The target was a glyoxalase/bleomycin resistance protein/dihydroxybiphenyl dioxygenase from Pezizomycotina: MASPSSYPPGTHHVPPPRASSPATANFRLNHLMLRITNPEASLRFYNDFLGLHTIFVFNTGAWTIYYLGPPSVSMSELGTASGLLELYHIPGHLDAYKNGNENGGEGFGHIGFTVPDVENALQRAAEFGFKVIKPLGENGVETMGVPSFVKDEDVVEGYKFVFRQLAFVVDPDGYWVELVPQVVRSPSN

The starting binder was a nanobody, numbered here sequentially along its chain: QVKLQESGGGLVQPGESLTLSCAVSVRISDLRSVGWYRQAPGKQREMVASILKDGSTIYLDSVKGRFTVSRDNTKNTVKLQMNSLKPEDTAIYYCNAYRLESGRIYDYWGQGTQVTVSS

Folding the sequences together gives this model.
């Protein structure tokens, strides 16, 4: 078995502040891209349920790009924004895409949205007919996005304390979407 | 493979009650959710009531206080008690369940049972 990390388990390690570098001034994590099978379904999930809006749609001639973001972001602000989601609809691809959590994980895990009220968001998800993978309060490894060789008893209580505050839903293509309260309580020492 | 079979539908007068039942071919405790959807003519299918794995329940706003969803893990059945029925509750009611298996959601539907509340 591989050696565990040298960090003590079960608490947040908070490294010292890092000085800003001129070489990366104004860099930001701008967007993520997902491949989708049904744009109408995805827009219902990300716009109607989660409150994004379509900033633009671009037909490349071979596939269509739906570029989503917070309602406050216009096309002229793409270069300075964060929290953008790019969706590719490739009409020739009919098979389901892998979500990254199948069969012990394939690299991609999930995207996350912070929301003011996770229970309300879960209620709304169910009313829309969306699937809830994990409600608040649960701590099963099958919902942690880890391989099957990780057992429940391998996961320390400090992480379970954090994890029970989180929820997961699944989008129309099976991608996992985490619902995170805007304040997550840390485990006590 | 999960198989779901509804029963208990019928024709009733406004204000009356019905109990729908769904036989489930696997242990209900192995499912992420069991519950009920309905579809009226010309409308989209909508969630009516669900029970999540932790036992928490979710209801469509228009049925809260009138409908109660429950499960019996010994008999592998899911029930929907429908009280104070109204004509707008007329629909085909479908039992639904989904399961998380190795990171993937698998969704299962029954064939449906008709509930008609006379106007």
């Amino acid at each position: 078995m591989a050696s565990p990390s040298s960090y003590p388990p079960g608490t947040h390690h908070v490294p010292p502040p890092r000085a800003s570098s001129p070489a990366t001034a104004n860099f930001r994590l701008n967007h993520l891209m997902l491949r989708i099978t049904n744009p109408e379904a995805s827009l219902r999930f990300y716009n109607d349920f989660l409150g994004l809006h379509t900033i633009f749609v671009f037909n490349t001639g071979a596939w269509t790009i739906y570029y989503l973001g917070p309602p406050s972001v216009s096309m002229s602000e793409l270069g300075t924004a964060s929290g953008l989601l790019e969706l590719y609809h490739i009409p020739g691809h009919l098979d389901a895409y892998k979500n990254g959590n199948e069969n012990g994980g394939e690299g991609f895990g999930h995207i996350g949205f912070t929301v003011p009220d996770v229970e309300n968001a879960l209620q709304r998800a169910a009313e829309f007919g969306f699937k809830v993978i994990k409600p608040l309060g649960e701590n099963g490894v099958e919902t942690m996005g880890v391989p099957s060789f990780v057992k429940d008893e391998d996961v320390v209580e400090g992480y379970k304390f954090v994890f029970r505050q989180l929820a997961f839903v699944v989008d129309p293509d099976g991608y996992w979407v985490e619902l995170v309260p805007q304040v997550v309580r840390s485990p006590s020492n | 493979q999960v198989k779901l079979q509804e029963s208990g539908g019928g024709l009733v007068q406004p204000g009356e009650s019905l109990t729908l039942s769904c036989a489930v071919s696997v242990r209900i405790s192995d499912l992420r959710s069991v519950g009920w959807y309905r579809q009226a003519p010309g409308k989209q299918r909508e969630m009516v009531a669900s029970i999540l794995k932790d036992g928490s329940t979710i209801y469509l706003d228009s049925v809260k206080g009138r409908f109660t969803v429950s499960r019996d893990n010994t008999k592998n059945t899911v029930k929907l008690q429908m009280n104070s029925l109204k004509p707008e509750d007329t629909a085909i009611y479908y039992c639904n369940a989904y399961r998380l298996e190795s990171g993937r959601i698998y969704d299962y539907w029954g064939q449906g049972t008709q509930v008609t509340v006379s106007s």

The site centered on a target loop where greasy V132, I133 and P135 lay among charged K131, E138 and E142. Around it were a helix bearing Q123, A126 and E127, strand residues V170 and W176, and a polar loop from N99 to N103. No binding was measured; every structure and outcome here was computed.

In trial 1, with the nanobody mutations R32Y and Y59R, predicted binding deteriorated. R32, in CDR1, had formed salt bridges with the target's E138 and E142 and a hydrogen bond to its I133 backbone. Y59, in CDR2, had bonded through its backbone to the target's Q123. The variant had no reliable pose, but an uncharged tyrosine at 32 would be a poor substitute beside those glutamates.

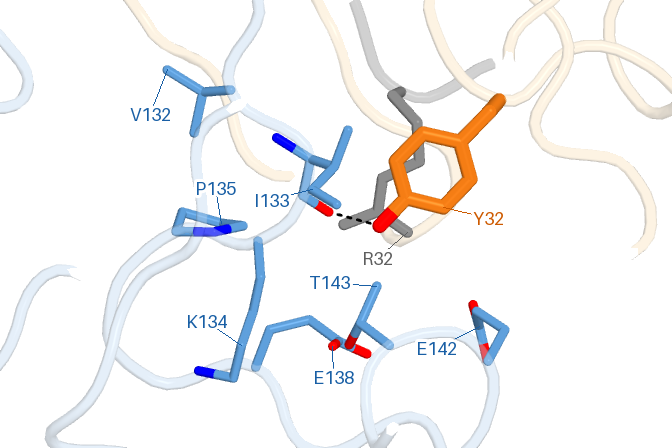
R32Y near the target's I133, E138 and E142, with the old side chain gray, the new one orange and target residues blue. In every panel, a dashed line is a polar contact in that particular model; a bond that most other predictions lack is treated as absent in the text.

Trial 2, R32S with S102G, was a large predicted loss against the starting design. Serine lacks both the charge and the reach of R32. S102, in CDR3, had made a backbone-to-backbone hydrogen bond with the target's N103, which glycine could in principle keep. The complex could not be modelled with confidence.

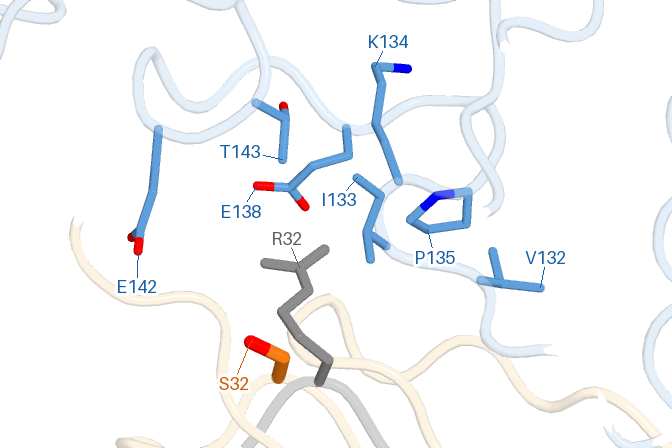
R32S beside the target's I133, E138 and E142.

In trial 3, R32L and D107I left the expected affinity badly compromised. D107, in CDR3, had rested against the target's K131 and formed a salt bridge with it. Both mutations therefore put hydrocarbon where a charge had met its opposite, a plausible reason why no dependable pose emerged.

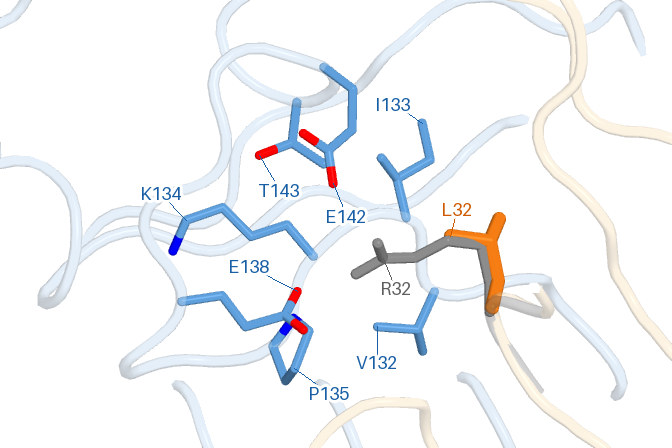
R32L laid onto the earlier design's pose, near the target's I133, E138 and E142.

The Y98R and S102A form in trial 4 performed far worse in prediction than the current lead, still the starting design. Y98, in CDR3, had leaned on the target's K131 and hydrogen-bonded to its V132 backbone. Arginine there might be repelled by the lysine, while alanine at 102 only removed a hydroxyl. The variant's placement was too uncertain to confirm that reading.

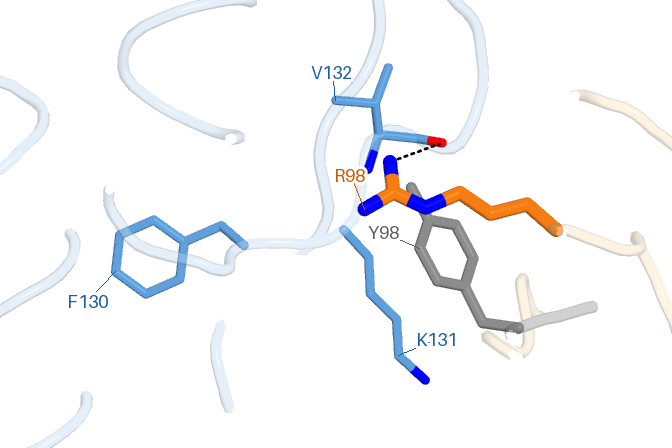
R98 in place of Y98, beside the target's F130, K131 and V132.

Trial 5 combined Y98H and D107P, and the variant was predicted to bind much less strongly. Both original residues had touched the target's K131. Histidine offered a smaller, more polar ring, while proline removed the negative charge and constrained the backbone. Again, there was no trustworthy pose.

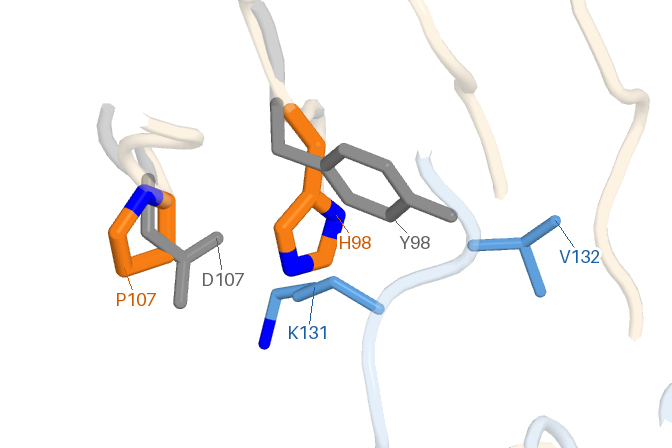
Y98H and D107P laid onto the earlier design's pose, near the target's K131 and V132.

With D54I and S102Q in trial 6, modelled binding persisted about unchanged. D54, in CDR2, had only grazed the target's P135, L136 and E138. Isoleucine settled against P135 and E138, with no net benefit for the pair. Q102 kept the backbone bond to the target's N103. Neither mutation was carried forward.

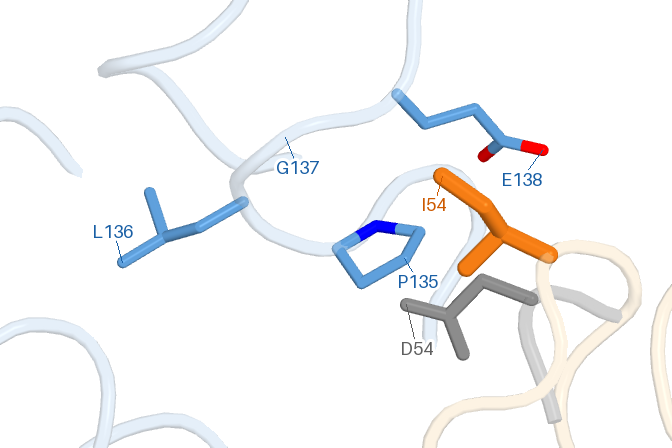
D54I alongside the target's P135, L136 and E138.

Trial 7, V34T with S102G, was roughly binding-neutral in the prediction, and the starting design stayed. Neither valine nor threonine at CDR1 position 34 made steady contact, and G102 preserved the backbone bond to the target's N103. This tolerance of glycine suggested that R32S had been the damaging half of trial 2.

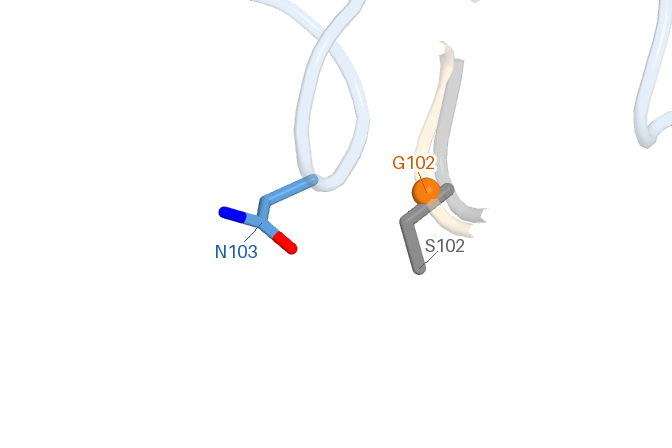
S102G next to the target's N103.

In trial 8, D54S and Y98F greatly improved the predicted affinity, and the variant became the current lead. S54 packed against the target's E138, where aspartate had hardly made contact, and removing a negative charge beside that glutamate may have helped. F98 stayed on the target's K131 but gave up the hydrogen bond to V132, so that bond was apparently dispensable.

Elsewhere, the binder's R32 gained packing on I133 and T143, and its framework Q44 met the target's R44. The binder also lost contacts, including the salt bridge from its R104 to the target's E102. Neither mutation could be credited alone.

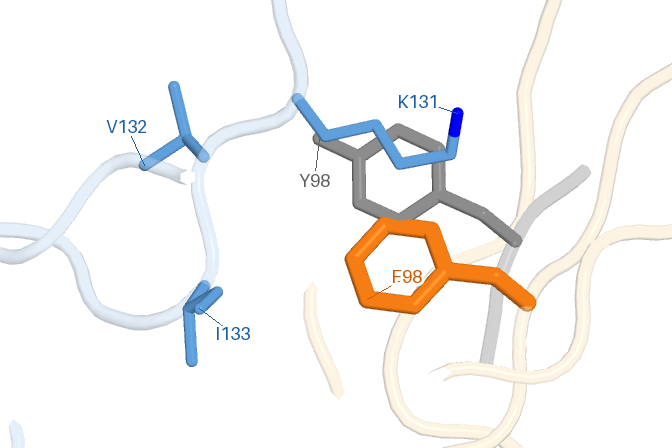
Y98F beside the target's K131, V132 and I133.

Trial 9's F98Y and R99L form was predicted to perform far worse than the current lead. Tyrosine recovered its hydrogen bond to the target's V132, while CDR3 position 99 had no steady contact before or after. The binder's R32 lost its packing on T143, Q44 left the target's R44, and framework M47 lost a backbone bond to A126. The hydroxyl may have favored a poorer seating, although R99L could have altered the loop indirectly.

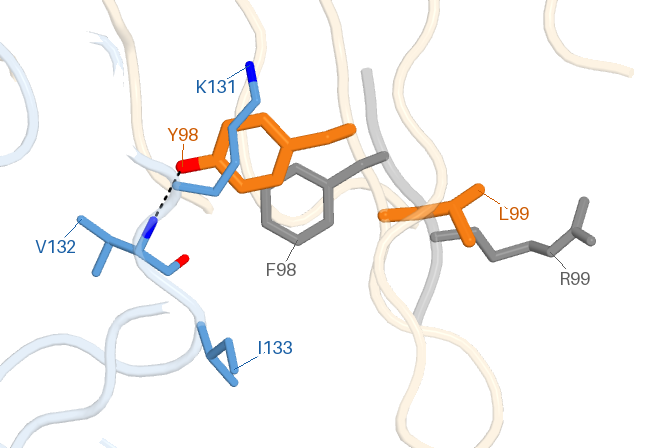
F98Y and R99L, with the target's K131, V132 and I133.

The S54D and I105S variant in trial 10 was expected to bind far less strongly. Aspartate returned to skimming the target's P135, L136 and E138. In CDR3, I105 had packed on the target's V170, whereas serine scarcely reached V170 or G174. A charge restored near E138 and a lost hydrophobic contact were both plausible causes.

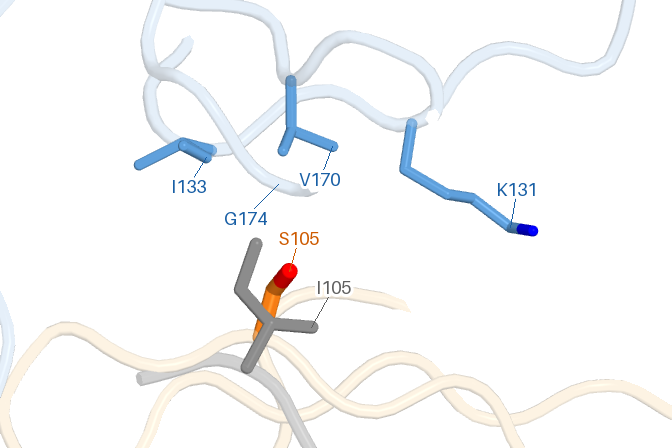
I105S near the target's K131, I133, V170 and G174.

For L52F and I105V in trial 11, computed binding improved, and both were carried forward. In CDR2, L52 had rested on the target's P135, and the larger phenylalanine covered V132 as well, a natural match for a nonpolar patch. V105 kept the contact with V170 and added K131. The binder's S54 also gained hydrogen bonds to E138, although R32 lost its packing on I133.

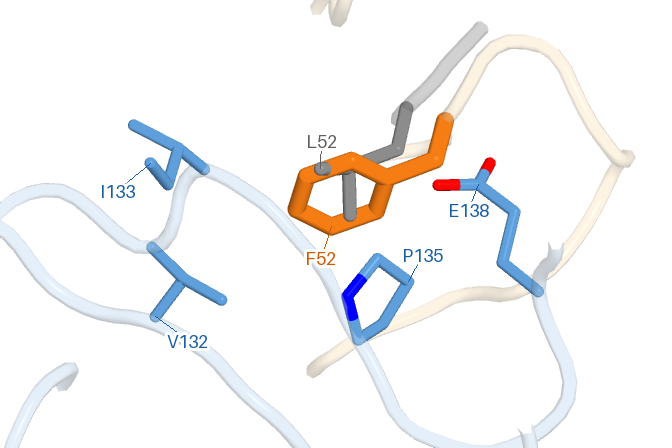
L52F beside the target's V132, I133, P135 and E138.

Trial 12, F52L with D107S, was a large predicted loss, with no convincing pose. It removed the ring lying on the target's V132 and P135, along with the salt bridge to K131. Earlier leads had docked with leucine at 52, so suspicion fell more on D107S.

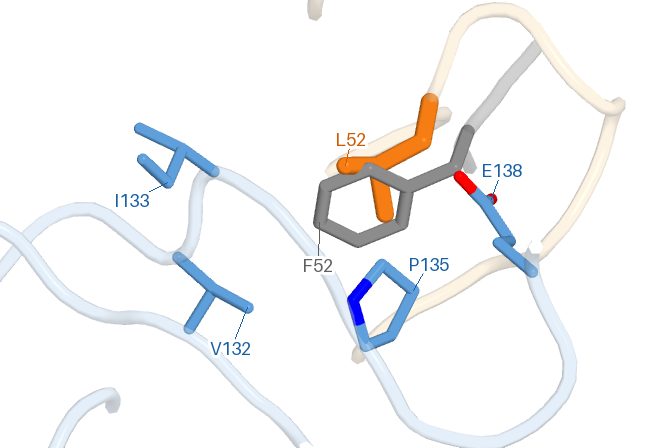
F52L near the target's V132, I133 and P135.

In trial 13, F98L and S102N improved the expected affinity, giving a new lead. F98 had by then been packing on the target's K131 and I133, and leucine kept only K131. The binder's V105 shifted from K131 to I133, R32 regained I133, and L100 packed on E142. N102 retained the backbone bond to the target's N103. The smaller residue at 98 may have let its neighbors settle, but the mutations were not tested separately.

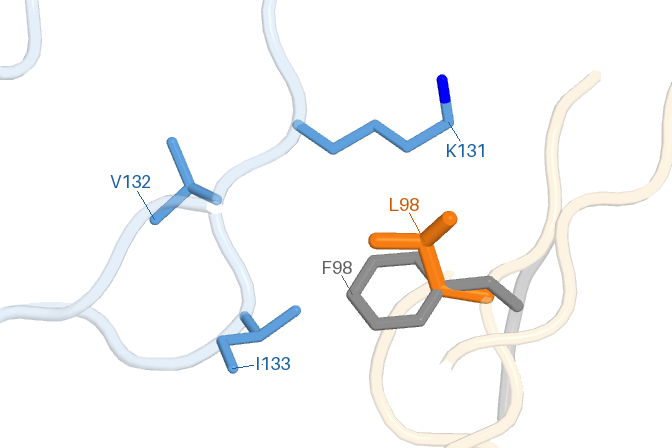
F98L beside the target's K131, V132 and I133.

With Y59S and L100P, the trial 14 form performed far worse in prediction than the current lead. L100, in CDR3, had lain against the target's E142 and W176, and proline made no steady contact. The nearby binder G103 lost its backbone bond to the target's N99, suggesting a disturbed loop. Meanwhile, S59 only brushed the target's Q123, to which Y59 had been hydrogen-bonded.

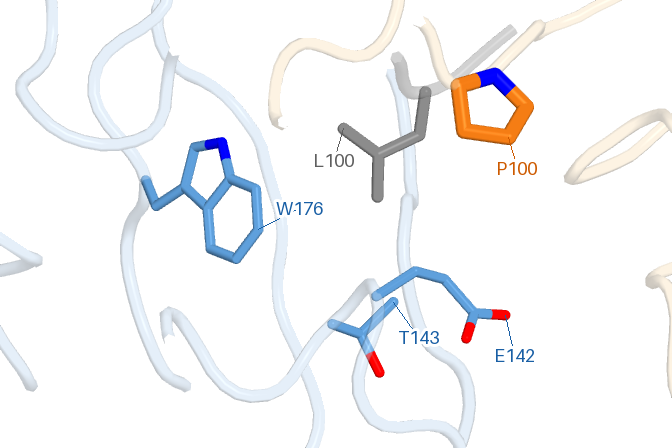
L100P near the target's E142, T143 and W176.

Trial 15 paired R32G with Y59E, and the variant was predicted to bind less strongly. Glycine lost everything arginine had done at the target's I133, E138, E142 and T143. E59 kept the backbone bond to Q123, and the binder's S56 found a new hydrogen bond to E138. The missing arginine seemed the likelier cause.

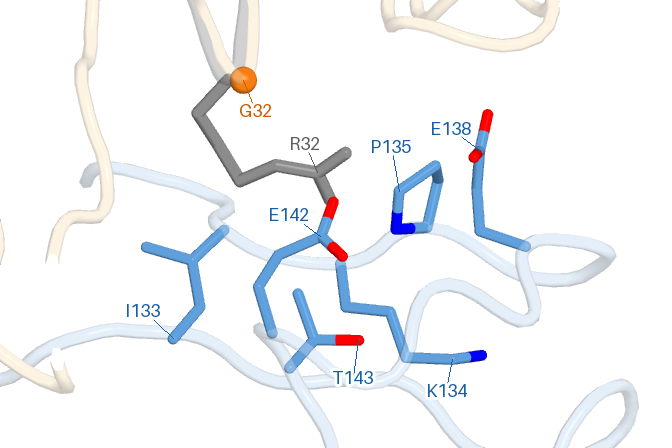
R32G with the target's I133, E138, E142 and T143.

The best design overall was the lead from trial 13, carrying L52F, D54S, Y98L, S102N and I105V. It had a confidently modelled interface and was predicted to bind far better than the start.

Its sequence was: QVKLQESGGGLVQPGESLTLSCAVSVRISDLRSVGWYRQAPGKQREMVASIFKSGSTIYLDSVKGRFTVSRDNTKNTVKLQMNSLKPEDTAIYYCNALRLENGRVYDYWGQGTQVTVSS

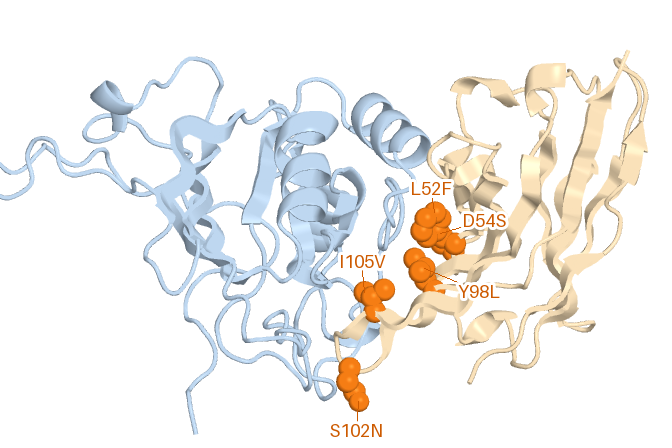
The final complex, with the target pale blue, the binder pale orange and side chains that differ from the start as orange spheres.

Taken together, the predictions favored matching charges at the central loop: binder R32 against the target's E138 and E142, and binder D107 against K131. Every variant that replaced either fared worse, though always alongside a second mutation. They also favored nonpolar packing, with phenylalanine at binder position 52 over V132, I133 and P135, leucine at 98 on K131, leucine at 100 on E142 and W176, and valine at 105 by I133.

At binder position 54, the best designs had a small, neutral serine beside the target's E138. Position 102 bonded through its backbone and accepted several side chains, while Y59 and framework residues such as M47 held the target's helix. The predictions argued for avoiding an acid at 54, polar or positive groups at 98, proline at 100, serine at 105 and, most consistently, the loss of the charge at 32 or 107.